Student: A site on the putative NrdI-like protein from the Terrabacteria group mixes acidic and basic side chains with hydrophobic ones, across helices and loops. How does an antibody cover such a surface without burying unpaired charges?

The target is: MVRIVYATRSGNGEKIVKSLNWTDDSLKITDGTERVEGDYVIFTYSTGKGAVPKPVRTFLEANPGVKAVVGSGSLENHAETFSFAADKISEAYHVPVLAKVNGSGTAEDIKQIREALSNY

The starting Fv, numbered sequentially along each chain, is: VH: QVQLVQSGAEVKKPGASVKVSCKASGYTFRLAETHWVRQAPGQGLEWMGYIFPLFGIIKYNEKFKGKATMTSDTSASTAYMELSSLRSDDTAVYYCARVEILGTYAMDYWGQGTTVTVSS VL: DIVMTQSPSTLSASVGDRVTITCKASQSIDEFLAWYQQKPGKAPKLLISDADSLESGVPSRFSGSGSGTEFTLTISSLQPDDFATYFCQQYDSLPDTFGQGTKLEIK

Structure prediction before any mutation:
Amino acid sequence: MVRIVYATRSGNGEKIVKSLNWTDDSLKITDGTERVEGDYVIFTYSTGKGAVPKPVRTFLEANPGVKAVVGSGSLENHAETFSFAADKISEAYHVPVLAKVNGSGTAEDIKQIREALSNY
Amino acid sequence: QVQLVQSGAEVKKPGASVKVSCKASGYTFRLAETHWVRQAPGQGLEWMGYIFPLFGIIKYNEKFKGKATMTSDTSASTAYMELSSLRSDDTAVYYCARVEILGTYAMDYWGQGTTVTVSS
Amino acid sequence: DIVMTQSPSTLSASVGDRVTITCKASQSIDEFLAWYQQKPGKAPKLLISDADSLESGVPSRFSGSGSGTEFTLTISSLQPDDFATYFCQQYDSLPDTFGQGTKLEIK
């Protein structure tokens, strides 16, 4: 199983990982000094005007092996910059965006992500 | 060797237009935001807006909508700002500045500035 | 618009002094604040981003702190090259806004 590495501010990333039934194969980022070996998929929120969170930037710089990204965000509060962090990571690391999830996501979001993760 | 080089000083009459250029080198232009900041004589800094070619985004400070038009030519790694219907209170130094794709939203490199003088 | 208020507007100091400049935001901007240095006739230069992150090539005598609504820039031992005008800038919400500036002068 591919590892999910996730950052969360409001707990949405953790809820998504739990809904995927991936908790045992996951790593939570707090300050970005965490280390992982091998391939992973990164789940991130966006900060400010769609920036990649500092812990996520720090983690990515130190941990080669990112294969894909899932973005989370708030369409109500940040529609114009919704999940921009995921797009920025995708462009910088040449990896696909598997999904962009509002809040903790819908059942369909979870199904889509689980199907995409099966390719890793 | 990140560098932003702006076009030279302009002297204009009221009612005219001016187009300021900002040529980037040392980085991938489409993967960064180019911000515009003005500084009237003896005054502070005022944010005018940005252009982000990667996402096709242009954002204006509301104060400058209708006054400023921002464009870019990605093949020339050049951003442009046109000021229309110039008035004497448009006299200022106009700076371009970079915001990197995986950086903070702070402006890490600045052009040398272009002085626009509007006088009768 | 988020108003950024700097204090003091002008500060006189001697080489070797410890200098502190304060920036207050009209609402919380979390850590999304930068400090710039500007010398006459020159473009601003980024010193600090995200409130406390020192930019590459900036001397370690510069430091930043704060979050929410109150932020400080500190120069621990003032050098001749540090006499300039300093601006804070928030980038939490559009439009980005700058403080009015603090001119640091030789006593």

Tutor: We can compare each candidate with the parent sequence, meaning the best so far. All structures and effects come from computational prediction, with no experimental confirmation.

Student: What do VH F52Y and L54R do in CDR-H2?

Tutor: Predicted affinity is far lower. In the parent sequence, Phe52 rests against target Lys88 and Leu54 against target Glu91. Arginine might seem suited to that glutamate, but the candidate has no reliable binding geometry, so the cause stays unclear.

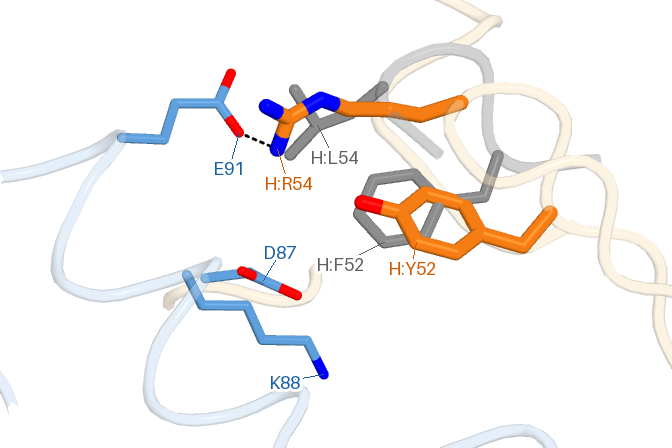
VH F52Y and L54R near target Asp87, Lys88 and Glu91, with old side chains gray, new ones orange and target residues blue. These views use one predicted model apiece and draw its polar contacts as dashes; a bond that most other predictions lack is treated as absent in the text.

Student: And VH G103R with VL F32M?

Tutor: This pair also has much lower predicted affinity. Gly103 in CDR-H3 grazes target Arg57, while Phe32 in CDR-L1 covers target Thr47 and Gly48. Crowding, charge repulsion or loss of the ring could matter, but the new complex is too uncertain to tell.

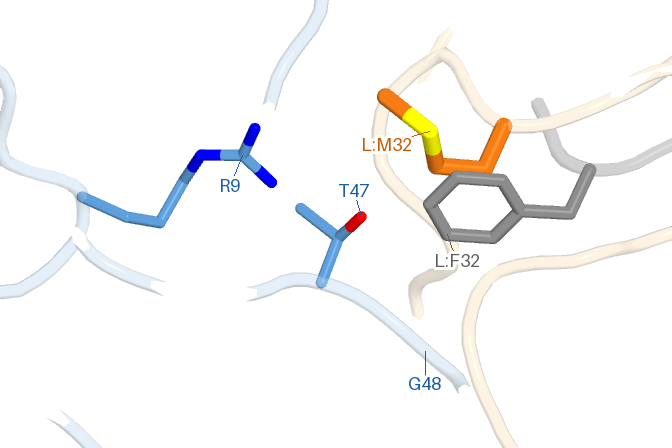
VL F32M beside target Arg9, Thr47 and Gly48.

Student: What about VL D96E in CDR-L3?

Tutor: Predicted affinity is essentially unchanged. Either acid forms a salt bridge with target Lys49, suggesting that the extra length is tolerated. Asp96 stays.

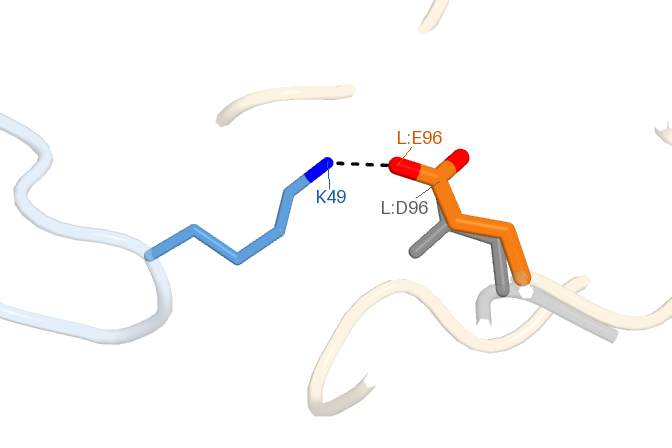
VL D96E beside target Lys49.

Student: How about VH T104R with VL Y91T?

Tutor: Predicted affinity stays about level, and neither is kept. Thr104 brushes target Arg57, whereas Arg104 packs against it despite their like charges. VL position 91 only skims target Lys49 either way. A new salt bridge from VL Asp52 to target Lys54 may offset the repulsion.

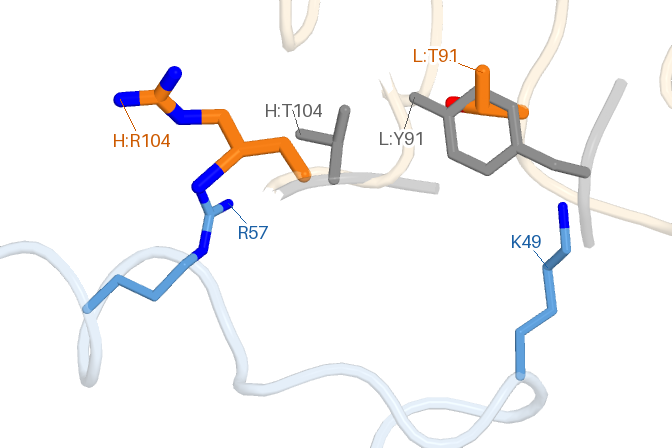
VH T104R and VL Y91T with target Lys49 and Arg57.

Student: And VH T104S with VL F32H?

Tutor: Predicted affinity is far higher, and both enter the parent sequence. Ser104, like threonine, hardly meets target Arg57. His32 keeps a ring against target Thr47 and Gly48 and adds a hydrogen bond to Thr47. That bond plausibly helps, though neither change is isolated. The gain comes even as VH Arg30, Phe52 and Leu102 lose their respective contacts with target Glu91, Lys88 and Val52.

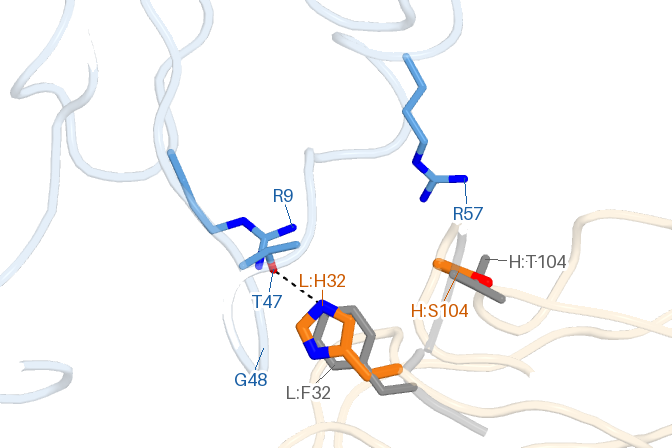
VL F32H and VH T104S with target Arg9, Thr47, Gly48 and Arg57.

Student: What happens with VH E33D and VL D92W?

Tutor: They give much lower predicted affinity. In CDR-H1, Glu33 just reaches target Lys88, while the shorter Asp33 holds no stable contact. In CDR-L3, Asp92 skims target Gly48 and Lys49, and Trp92 lies against Gly48. These small contact differences do not explain so large a loss.

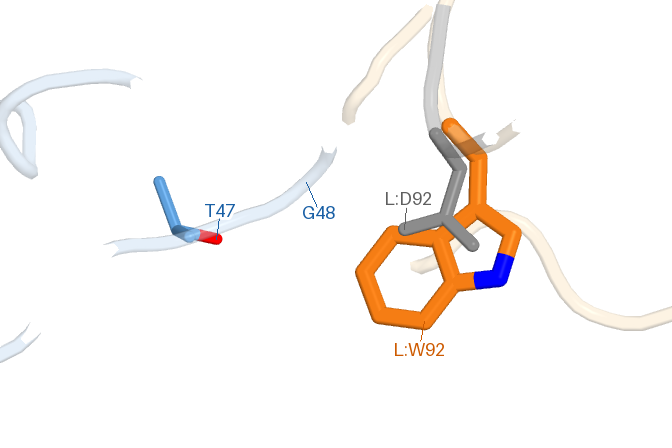
VL D92W beside target Thr47 and Gly48.

Student: What does VH L102Q do in CDR-H3?

Tutor: Predicted affinity is far lower, with no dependable placement of the antibody. Leu102 nestles against target Lys88, Ile89, Ala92 and Tyr93, and makes a backbone hydrogen bond to target Arg57. A polar amide probably suits that largely hydrophobic patch poorly.

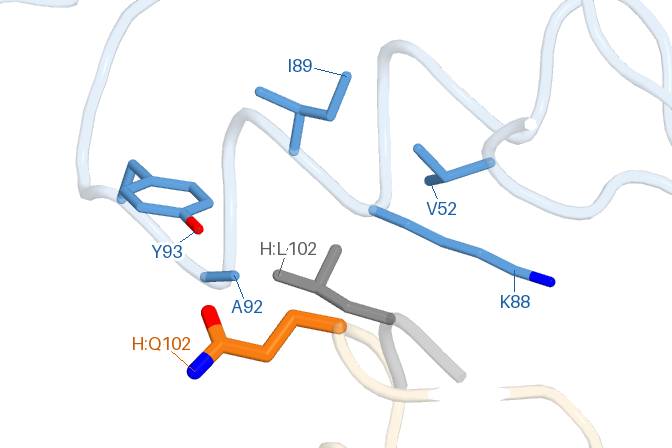
VH L102Q among target Val52, Lys88, Ile89, Ala92 and Tyr93.

Student: And VH L102F?

Tutor: Again, predicted affinity is much lower. Phe102 touches target Val52, Arg57, Leu60, Ala92 and Tyr93, but gives up Lys88, Ile89 and the backbone hydrogen bond. The patch appears to need leucine's shape as well as its hydrophobicity.

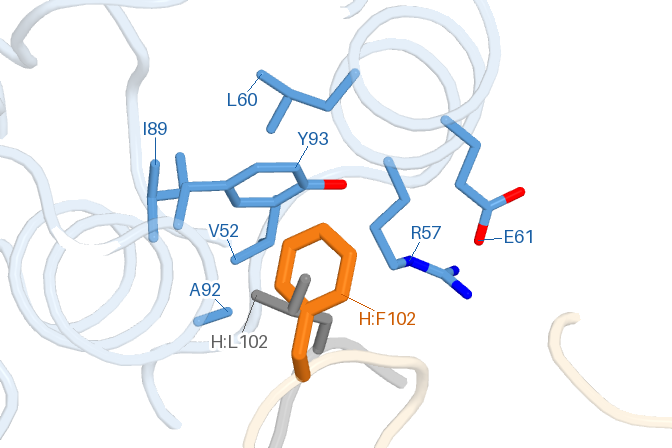
VH L102F among target Val52, Arg57, Leu60, Ile89, Ala92 and Tyr93.

Student: How does VH F55V with VL S93N fare?

Tutor: Its predicted affinity is far lower. Phe55 in CDR-H2 spans target Phe84, Asp87 and Lys88, whereas Ser93 in CDR-L3 scarcely reaches target Lys49. Losing the broad ring is the likelier cause, although the new contacts cannot be modelled with confidence.

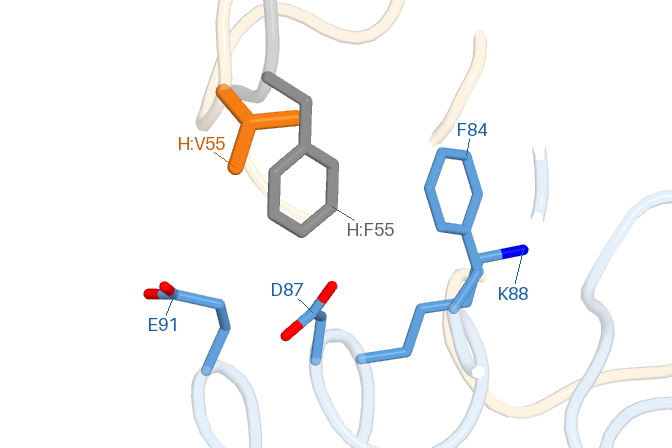
VH F55V near target Phe84, Asp87, Lys88 and Glu91.

Student: What about VH L54V with VL L94Y?

Tutor: Predicted affinity is higher, so both carry forward. Like the leucines they replace, Val54 sits against target Glu91 and Tyr94, in CDR-L3, against target Lys49. VH Arg30 regains its salt bridge with Glu91. Perhaps the smaller valine leaves room for it, but either change could be responsible.

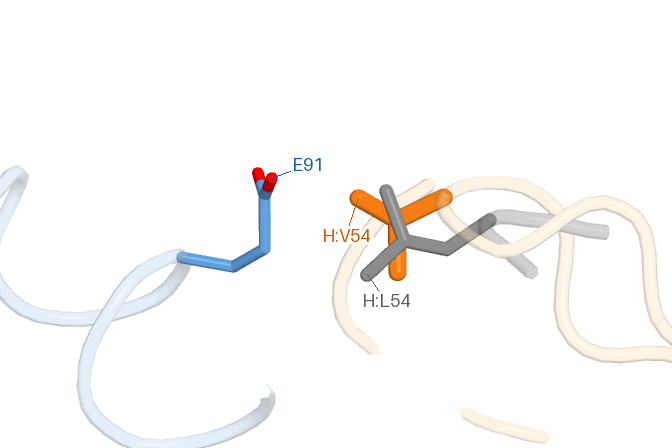
VH L54V beside target Glu91.

Student: And VH F55V with VH Y105Q?

Tutor: Here predicted affinity is much lower. Phe55 covers target Phe84, Asp87, Lys88 and now Glu91, while Val55 makes no lasting contact. In CDR-H3, Gln105 keeps tyrosine's packing against target Lys49 and Ala51, but trades a hydrogen bond to Lys88 for one to the Lys49 backbone. The missing Phe55 ring is again a suspect.

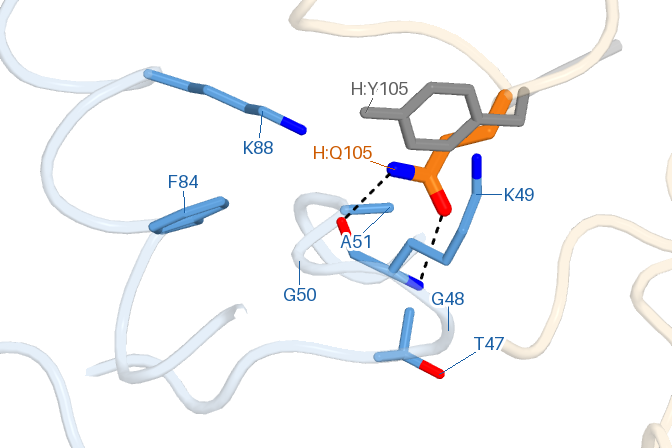
VH Y105Q near target Lys49, Ala51, Phe84 and Lys88.

Student: What if VH F55V comes with VH I57Y?

Tutor: That candidate is also far lower in predicted affinity. Ile57 touches target Phe84, and Tyr57 adds packing against target Glu80 and Thr81 and a hydrogen bond to Glu80. Val55 keeps only Phe84 and Asp87, and among other shifts VH Leu102 loses target Ile89. All three F55V pairings fare badly, which implicates that change without isolating it.

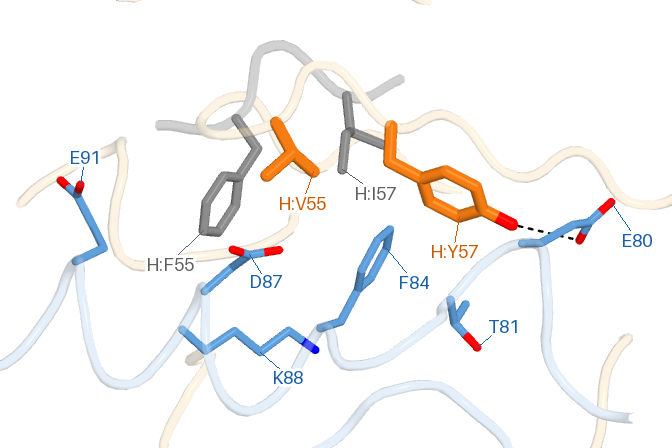
VH F55V and I57Y with target Glu80, Thr81, Phe84, Asp87, Lys88 and Glu91.

Student: What does VH Y105G do?

Tutor: It makes predicted affinity higher and joins the parent sequence. Tyrosine's packing against target Lys49 and Ala51 and its hydrogen bond to target Lys88 disappear, and glycine forms no steady replacement. The contacts do not explain the gain, though relief of crowding or loop strain is conceivable.

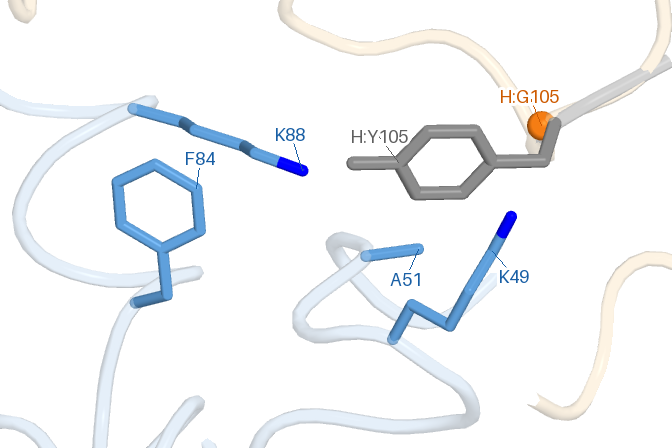
VH Y105G near target Lys49, Ala51, Phe84 and Lys88.

Student: And VH E100G, in the same loop?

Tutor: Predicted affinity is about the same, so Glu100 stays. Neither residue consistently touches the target, and VH Leu102 loses contact with target Lys88 at no evident cost.

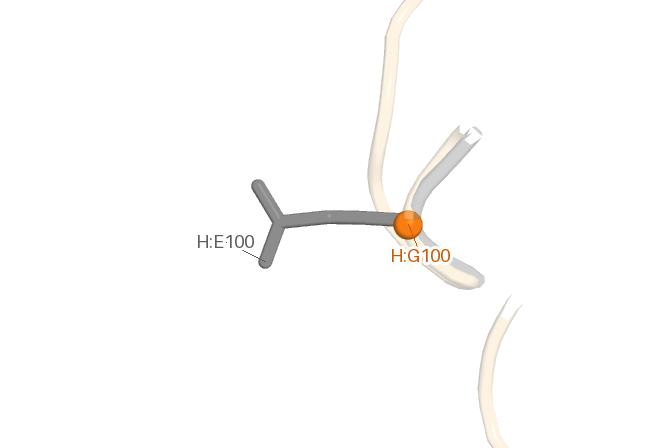
VH E100G, with no target residue close enough to be drawn.

Student: Which sequence is best overall?

Tutor: The one carrying VH L54V, T104S and Y105G with VL F32H and L94Y. Its predicted affinity is far higher than the starting Fv's, and its interface is modelled with confidence.

Its sequence is: VH: QVQLVQSGAEVKKPGASVKVSCKASGYTFRLAETHWVRQAPGQGLEWMGYIFPVFGIIKYNEKFKGKATMTSDTSASTAYMELSSLRSDDTAVYYCARVEILGSGAMDYWGQGTTVTVSS VL: DIVMTQSPSTLSASVGDRVTITCKASQSIDEHLAWYQQKPGKAPKLLISDADSLESGVPSRFSGSGSGTEFTLTISSLQPDDFATYFCQQYDSYPDTFGQGTKLEIK

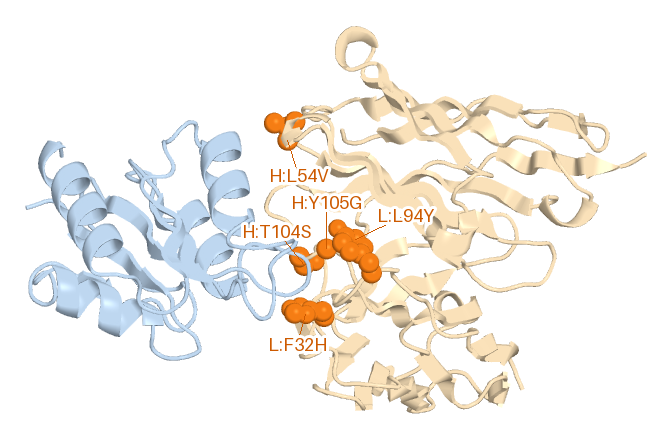
The final complex, with the target pale blue, the binder pale orange and side chains that differ from the start as orange spheres.

Student: So what does this target want from a binder?

Tutor: Against the target's helical stretch from Phe84 to Tyr93, the predictions favor hydrophobic VH side chains: leucine at 102 and apparently a ring at 55, supported by Phe52, Val54, Ile57 and Ile101. On the target loop, they favor VL His32 bonding to Thr47 and VL Tyr94 against Lys49, though each arrives with a partner change.

Opposite charges surround these contacts. VH Arg30 and Lys59 pair with target Glu91 and Glu80, VL Glu31 and Asp50 with target Arg9 and Arg57, and either acid at VL 96 with target Lys49.

The predictions prefer glycine to tyrosine at VH 105, so extra contact need not help. They disfavor glutamine or phenylalanine at VH 102, combinations that shrink VH Phe55 to valine, and making VH 52 and 54 more polar together.